# Substitutions in an antibody Fv directed at a halobacterial HEAT repeat protein

An aspartate on a target helix, within reach of two heavy-chain loops, is the most distinctive residue of this site. The target is a HEAT repeat domain-containing protein from Halobacteria, possibly a single domain of it, and the binder is an antibody Fv. All structures and binding outcomes here come from computation, not experiment.

Target sequence: MGDRERDTEESEALPESASDLLAIATDESVDPYRREAAIKRLGEVSGPAERYLEELAGGDALSPIEKSLATTVLDDRLGDQTSQ

Starting Fv: VH: QVQLQQSDAELVKPGASVKISCKASGYSSVLAEIHWAKQKPEQGLEWIGYIDLNSGDTKYNEKFKGKATLTADKSSSTAYMQLNSLTSEDSAVYFCKRKAQGHWGQGTTLTVSS VL: DIQMTQSPASLSVSVGETVTITCRASENIEMVLAWYQQKQGKSPQLLVYANSNLRDGVPSRFSGSGSGTQYSLKINSLQSEDFGSYYCQHNLKIPYTFGGGTRLEIK

Modelled complex:
């Protein structure tokens, strides 16, 4: 008996964990729009997402547009934290 | 919260110098750059340069080298822009902003009048 | 330096109309472009970043698009609060130049 769900056969939703989102964001085999969506979702999830956004924004592995995206997402997240 | 608070408006005579401040709160080591822009009345925006609050590293638009000097006080998280040898062409609103495009200071109006 | 040519310089329109503002870069800016709205006497406010990404809280009637050297900001069904000035800026390499601006006025 298994409780396995068949999520691989549906339209793909993004994972909720920061580490899974980071894996998508840094995987060159993943469609660029899905990578961007993962970066944006990192702005919303709990866990070490802030640290992951810092690594994405400050590193050299991402394309210029992806670094620009990560930088803005991180900046907005930091602003939201201090207001709560 | 990430906020940028700039110093008050300045009215100065030609030939003087002025130092405009921008105090940042809630920054990270990656978002430590403070950028500066100039906006003359009825005109567009010009990018002046940036300073990194952590390292002190600066980059300038060549147009503003010699006119603007960017400095920082890391202990107070404050960036400064000094403008030298002021003329009426320097009359403008000066903004600071974070590296990310979404966080701007409120602007500091500089009026250079004889 | 990368030049940013923004057009039109001004536009007089009515509420409910659709507006397109364009920016042309003198060389490929790899979609590293932002759009700002500025109200009279206020600081610029980010609307769109990384070409087509709306900042949280920006109405969906705004959209950014483009690639290479050609970029557009579109405002569908213009609202009274949309009047003001609009600027593009690239952030690919220094100097991070702005477009000349577009003043959007009520007809």
């Amino acid at each position: 008996m298994g409780d396995r769900e068949r999520d691989t056969e549906e339209s793909e939703a993004l994972p909720e964990s920061a580490s899974d989102l980071l894996a998508i964001a840094t995987d060159e085999s993943v469609d660029p729009y899905r990578r961007e969506a993962a970066i944006k979702r990192l702005g919303e999830v709990s866990g070490p997402a802030e640290r992951y956004l810092e690594e994405l924004a400050g590193g050299d592995a991402l394309s210029p547009i992806e670094k620009s995206l990560a930088t803005t997402v991180l900046d907005d997240r930091l602003g939201d934290q201090t207001s709560q | 919260q990430v906020q940028l608070q700039q110093s008050d408006a300045e009215l100065v005579k030609p030939g003087a110098s002025v130092k405009i401040s921008c105090k940042a709160s809630g920054y990270s080591s990656v978002l430590a750059e403070i950028h500066w822009a100039k906006q003359k009345p009825e005109q567009g925006l010009e990018w002046i340069g940036y300073i990194d609050l952590n390292s002190g590293d600066t980059k300038y638009n060549e147009k503003f080298k010699g006119k603007a000097t960017l400095t920082a006080d890391k202990s107070s998280s404050t960036a400064y822009m000094q403008l030298n040898s002021l003329t009426s062409e320097d009359s403008a609103v000066y903004f600071c902003k974070r590296k990310a495009q979404g966080h701007w200071g409120q602007g500091t109006t500089l009026t250079v009048s004889s | 330096d990368i030049q940013m040519t923004q057009s039109p310089a001004s536009l007089s329109v009515s509420v409910g109309e659709t507006v397109t503002i364009t920016c042309r870069a003198s060389e490929n800016i790899e979609m590293v472009l932002a759009w700002y709205q500025q109200k009279q006497g206020k600081s610029p406010q980010l609307l769109v970043y990384a070409n087509s990404n709306l900042r949280d809280g920006v109405p969906s009637r705004f959209s950014g698009s483009g690639s290479g050297t050609q970029y557009s900001l579109k405002i569908n069904s213009l609202q009274s609060e949309d009047f003001g000035s609009y600027y593009c800026q690239h952030n690919l390499k220094i100097p991070y130049t702005f477009g000349g601006g577009t003043r959007l006025e009520i007809k």

Binder residues are marked HC (heavy chain) or LC (light chain) and numbered sequentially along each chain, not by an antibody scheme. Unmarked residues belong to the target. Each mutant is compared with the parent, the best design up to that point.

Initially, CDR-H1 and CDR-H3 meet at Asp75, with CDR-H3 also contacting Thr71 and Thr72. The light chain covers Pro64, Ile65 and Leu69 and makes polar contacts with Lys40 and Asp76.

## LC p.Met31Glu

The LC p.Met31Glu mutant is predicted to bind about as strongly as the parent. Glutamate packs against Ile65 as methionine does at this CDR-L1 position, although LC Ala50 loses contact with Leu69. Methionine thus seems to offer nothing special here. The parent is retained.

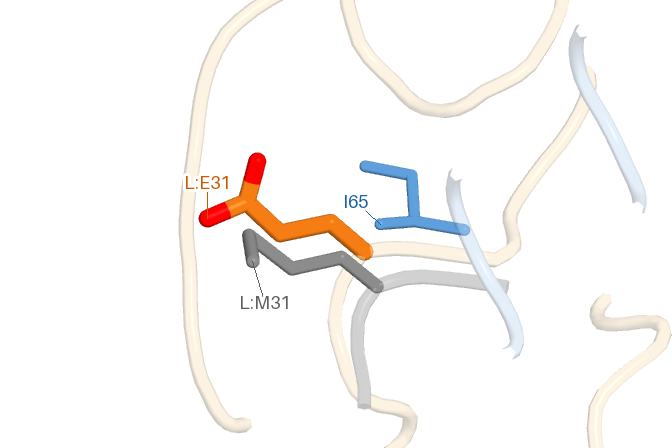
LC p.Met31Glu beside Ile65, with the old side chain gray, the new one orange and target residues blue. Each close-up shows one of several predicted models, with close polar atoms joined by dashes; some don't hold up in repeat predictions, and the text doesn't count them.

## HC p.Gln101Gly

HC p.Gln101Gly improves predicted affinity and becomes the parent. The glutamine's hydrogen bond to Thr72 disappears, and glycine makes no stable contact. However, HC Ala100 now packs against Thr72 and HC Leu31 against Thr71. Removing the side chain may let CDR-H3 settle closer to the helix.

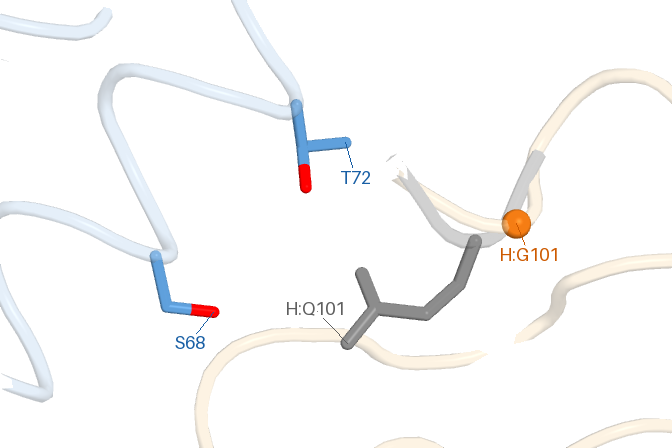
HC p.Gln101Gly, shown with Ser68 and Thr72.

## LC p.Arg55Ile and LC p.Leu92Thr

With LC p.Arg55Ile and LC p.Leu92Thr, the Fv is likely a poorer binder than the parent. Isoleucine cannot keep the CDR-L2 salt bridge to Asp76 and only grazes Thr72. In CDR-L3, the smaller threonine gives up leucine's packing on Pro64, while LC Ala50 also leaves Ile65. Either substitution could be responsible, and neither is kept.

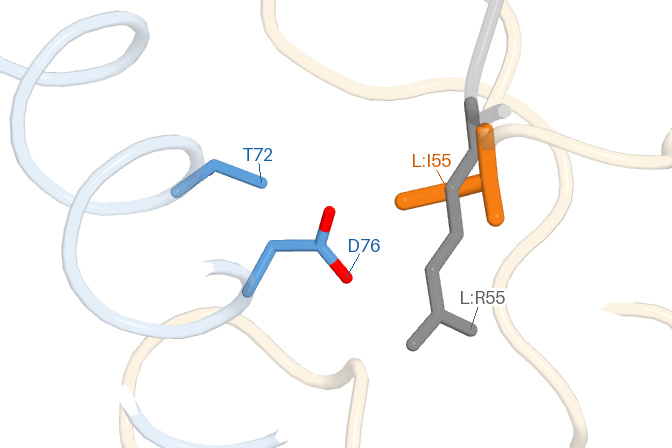
LC p.Arg55Ile, shown with Thr72 and Asp76.

## HC p.Gly101Asn and LC p.Glu30Gln

The mutant carrying HC p.Gly101Asn and LC p.Glu30Gln binds far more loosely in the model and is discarded. Asparagine finds no stable partner, and LC position 30 merely brushes Pro64 and Ile65 before and after. HC Leu31 loses Thr71. Restoring a side chain at HC 101 may hinder close approach, but these modest contact changes do not explain so large a drop.

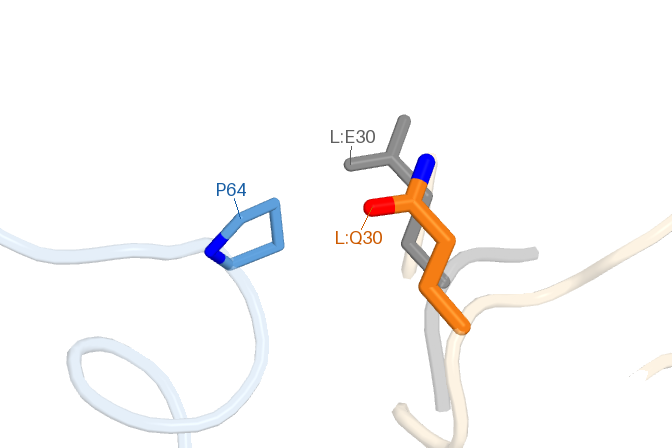
LC p.Glu30Gln, shown with Pro64.

## HC p.Leu31Met and LC p.Arg55Tyr

Together, HC p.Leu31Met and LC p.Arg55Tyr appear to impair predicted binding. In CDR-H1, methionine keeps Leu74 but loses leucine's contacts with Thr71 and Asp75. Tyrosine packs against Asp76 and hydrogen-bonds to it, but lacks arginine's complementary charge. HC Ser28 gains Leu78, while HC His103 loses its hydrogen bond to Asp75. Weaker engagement of these aspartates is a plausible cause, and the parent stays.

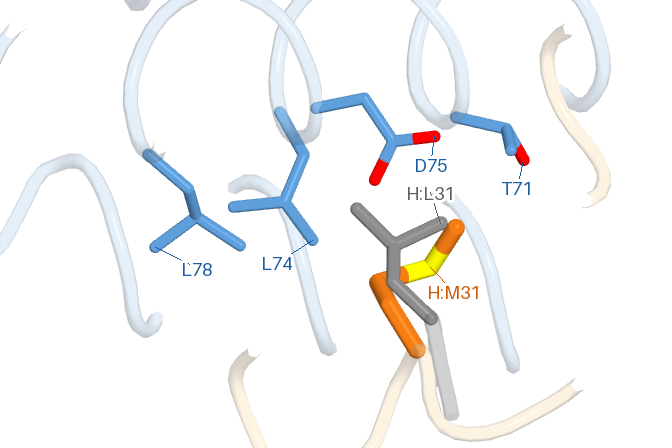
HC p.Leu31Met, shown with Thr71, Leu74, Asp75 and Leu78.

## HC p.Ser28Thr and HC p.Ala100Gly

The mutant combining HC p.Ser28Thr and HC p.Ala100Gly is computed to be the stronger binder and replaces the parent. In CDR-H1, threonine drops serine's contact with Glu54. Glycine exchanges alanine's packing on Thr71, Thr72 and Asp75 for a backbone hydrogen bond to Thr72. HC Arg98 now hydrogen-bonds to the Asp75 backbone, and the HC Gly102 backbone also bonds to Asp75, though LC Ala50 loses Ile65. A closer-fitting CDR-H3 could explain the gain, but neither substitution is tested alone.

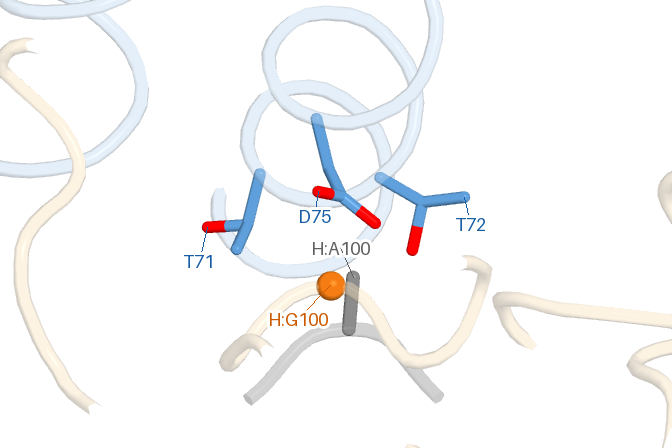
HC p.Ala100Gly, shown with Thr71, Thr72 and Asp75.

## HC p.Gly100Trp and LC p.Tyr49Asn

Pairing HC p.Gly100Trp with LC p.Tyr49Asn sharply weakens predicted affinity. The complex cannot be modelled reliably, so the new contacts are unknown. Tryptophan adds great bulk where the parent's backbone bonds to Thr72, and asparagine removes a framework ring that rests on Leu69 and Thr72. Either could disrupt the interface, and both are dropped.

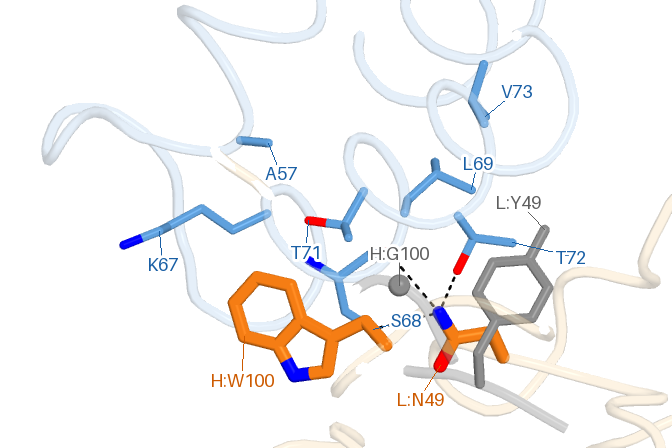
LC p.Tyr49Asn and HC p.Gly100Trp, shown with target residues including Ser68, Leu69, Thr71 and Thr72.

## LC p.Met31Gly

LC p.Met31Gly likely makes a better binder and is carried forward. Glycine retains only a glancing contact with Ile65, but LC Val32 now packs against that residue, and HC Thr28 reaches Glu54. Since glutamate and methionine perform alike here, any long side chain may keep CDR-L1 from seating closely.

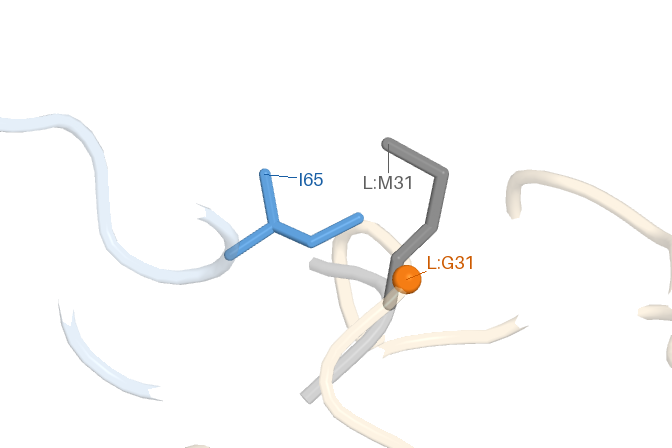
LC p.Met31Gly, shown with Ile65.

## LC p.Val32Tyr

The LC p.Val32Tyr mutant is expected to bind far more loosely and is rejected. Valine sits against Pro64 and Ile65, whereas the tyrosine mutant yields no dependable binding geometry. This nonpolar patch probably suits a compact side chain and leaves too little room for an aromatic ring.

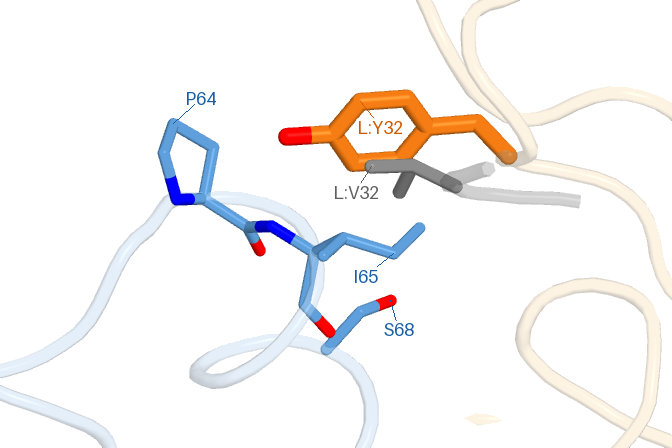
LC p.Val32Tyr, shown with Pro64, Ile65 and Ser68.

## HC p.Tyr27Asp and HC p.Gly102Asp

HC p.Tyr27Asp with HC p.Gly102Asp appears to impair modelled binding severely. HC Asp27 replaces a tyrosine with no stable target contact and lies near Glu50. HC Asp102 keeps the backbone bond to Asp75 and packs against it, but approaches Asp76, as does LC Asp56. The LC Arg55 salt bridge breaks, and HC Thr28 leaves Glu54 and Leu78. Charge repulsion probably outweighs new contacts from HC Val30 to Leu78 and the HC Gly101 backbone to Asp75. The parent is retained.

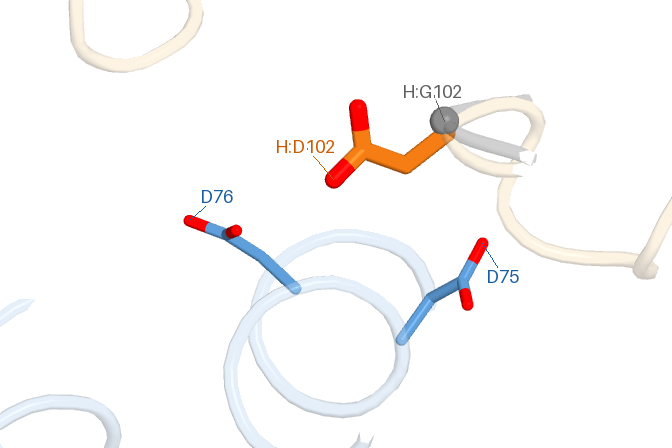
HC p.Gly102Asp, shown with Asp75 and Asp76.

## HC p.Gly26Tyr

The HC p.Gly26Tyr mutant is predicted to be neither stronger nor weaker than the parent, which stays. Glycine scarcely reaches Leu78, while tyrosine packs against Leu78 and Thr82. This edge of CDR-H1 seems to have room for a ring, but the added contact brings no evident benefit.

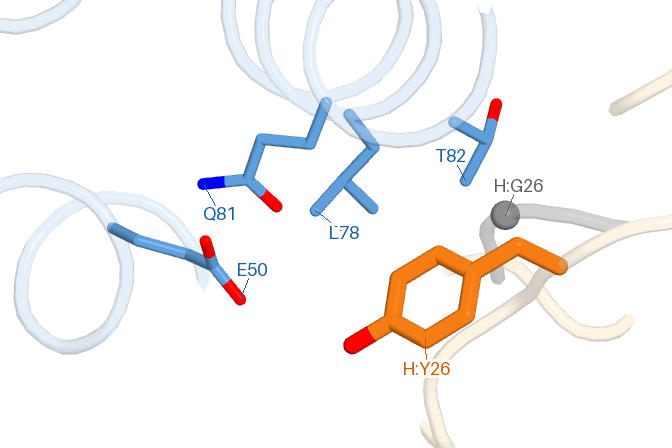
HC p.Gly26Tyr, shown with Glu50, Leu78, Gln81 and Thr82.

## HC p.Leu31Met

On its own, HC p.Leu31Met leaves predicted affinity essentially unchanged and is not adopted. Methionine preserves leucine's packing on Leu74, Asp75 and Leu78 and adds Thr71. Perhaps offsetting this, HC Thr28 loses Glu54, and hydrogen bonds from HC Arg98 and HC Gly102 to Asp75 disappear. This tolerance points toward LC p.Arg55Tyr as the cause of the earlier paired loss, although the parent has since changed.

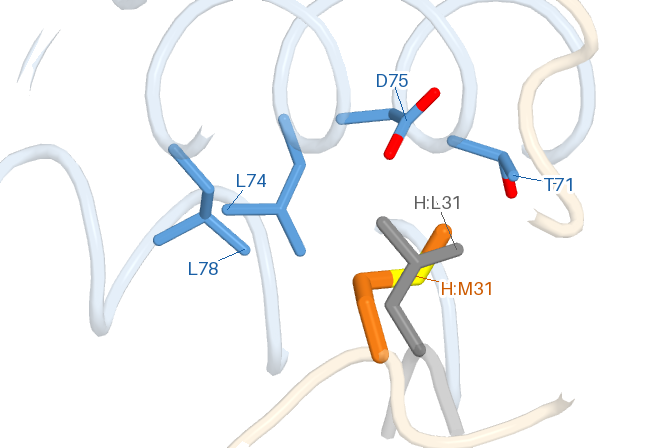
HC p.Leu31Met, shown with Thr71, Leu74, Asp75 and Leu78.

## HC p.Val30Ile

HC p.Val30Ile is likely on par with the parent in binding. Valine in CDR-H1 packs against Glu54 and Ala57, while isoleucine keeps only Glu54. The position seems to accept either branched side chain, and valine is retained.

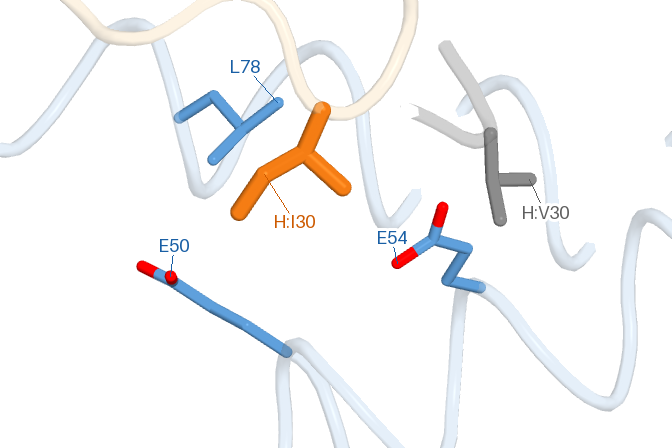
HC p.Val30Ile with Glu50, Glu54 and Leu78, the old binder overlaid on the new pose.

## HC p.Gly26Ala

With HC p.Gly26Ala, the Fv is modelled to bind much like the parent, which is kept. Glycine's marginal contact with Leu78 gives way to no stable contact. Glycine, alanine and tyrosine all perform similarly, suggesting that this position contributes little.

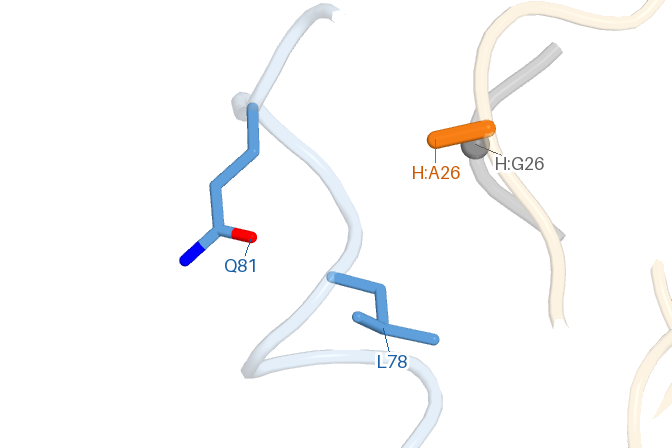
HC p.Gly26Ala, shown with Leu78 and Gln81.

## HC p.Gly100Pro and HC p.Gly101Tyr

HC p.Gly100Pro with HC p.Gly101Tyr appears to reduce predicted binding greatly. Proline, which has no backbone NH, packs against Thr71 but loses the bond to Thr72. Tyrosine replaces a faint Asp75 contact with packing on Ser68 and Thr72 and a hydrogen bond to Ser68. Meanwhile, HC Lys99 leaves Thr71 and HC Gly102 loses its bond to Asp75. The new side chains apparently cannot make up for the disturbed backbone fit, and neither is kept.

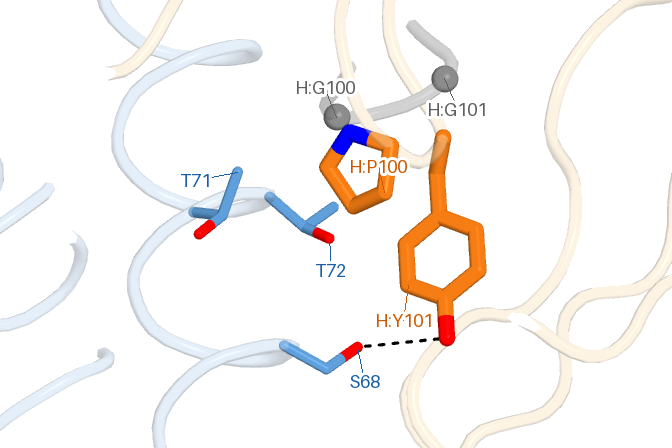
HC p.Gly100Pro and HC p.Gly101Tyr with Ser68, Thr71 and Thr72, the old binder overlaid on the new pose.

## LC p.Asn53Arg

The LC p.Asn53Arg mutant is computed to be a far weaker binder and is discarded. In CDR-L2, arginine keeps the Leu69 contact but trades asparagine's hydrogen bond to Lys40 for packing and a salt bridge with Glu36. LC Asp56 also pairs with Lys40. However, HC Thr28 loses Glu54, and HC Arg98 loses its bond to the Asp75 backbone. The longer side chain may shift the whole Fv, though the contacts only partly explain the drop.

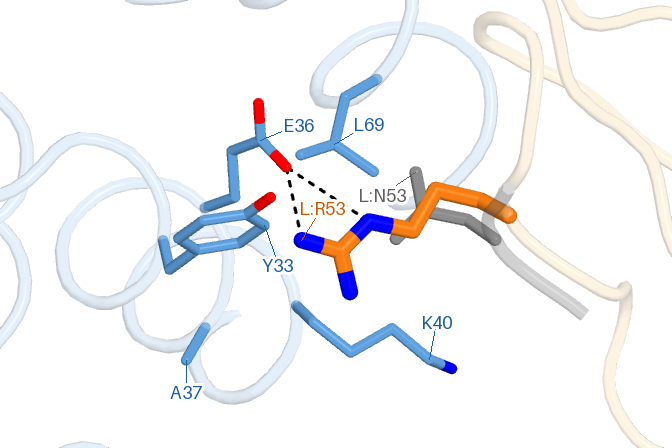
LC p.Asn53Arg, shown with Tyr33, Glu36, Ala37, Lys40 and Leu69.

## Final design and preferences of the site

The best design carries HC p.Ser28Thr, HC p.Ala100Gly, HC p.Gln101Gly and LC p.Met31Gly. It is predicted to bind far better than the starting Fv, with moderate confidence in the modelled interface.

Final Fv: VH: QVQLQQSDAELVKPGASVKISCKASGYTSVLAEIHWAKQKPEQGLEWIGYIDLNSGDTKYNEKFKGKATLTADKSSSTAYMQLNSLTSEDSAVYFCKRKGGGHWGQGTTLTVSS VL: DIQMTQSPASLSVSVGETVTITCRASENIEGVLAWYQQKQGKSPQLLVYANSNLRDGVPSRFSGSGSGTQYSLKINSLQSEDFGSYYCQHNLKIPYTFGGGTRLEIK

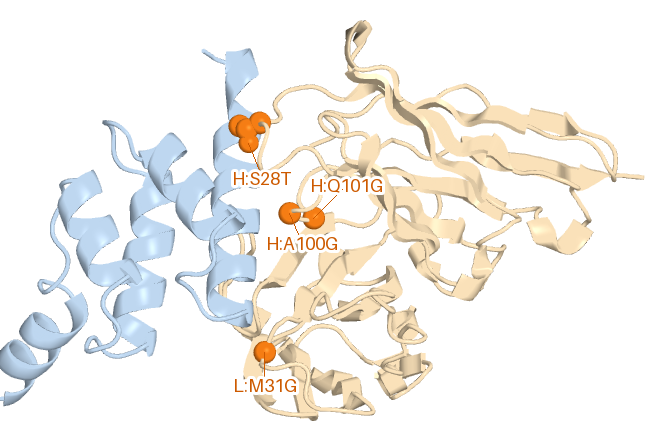
The final complex, with the target pale blue, the binder pale orange and side chains that differ from the start as orange spheres.

The predictions favor a CDR-H3 that lies close to the helix bearing Thr72 and Asp75. Glycines at HC 100 to 102 appear to allow this, with backbone hydrogen bonds to both residues. HC Arg98 forms a salt bridge with Asp75 and HC His103 hydrogen-bonds to it, while positively charged LC Arg55 pairs with Asp76.

Around this polar center, the models favor nonpolar packing: leucine or methionine at HC 31 against Leu74 and Leu78, and valine or isoleucine at HC 30 near Glu54. In the light chain, they favor compact LC Val32 on Pro64 and Ile65, with glycine beside it at LC 31, and short, neutral LC Asn53 at Lys40. LC Tyr49 on Leu69 and LC Leu92 on Pro64 seem worth keeping, although each is replaced only alongside another substitution.

The predictions disfavor added acidic residues near Glu50 or Asp76, bulk or proline in the CDR-H3 glycine stretch, tyrosine at LC 32 and arginine at LC 53. At this site, new side-chain contacts seem to matter less than preserving the close fit around Asp75.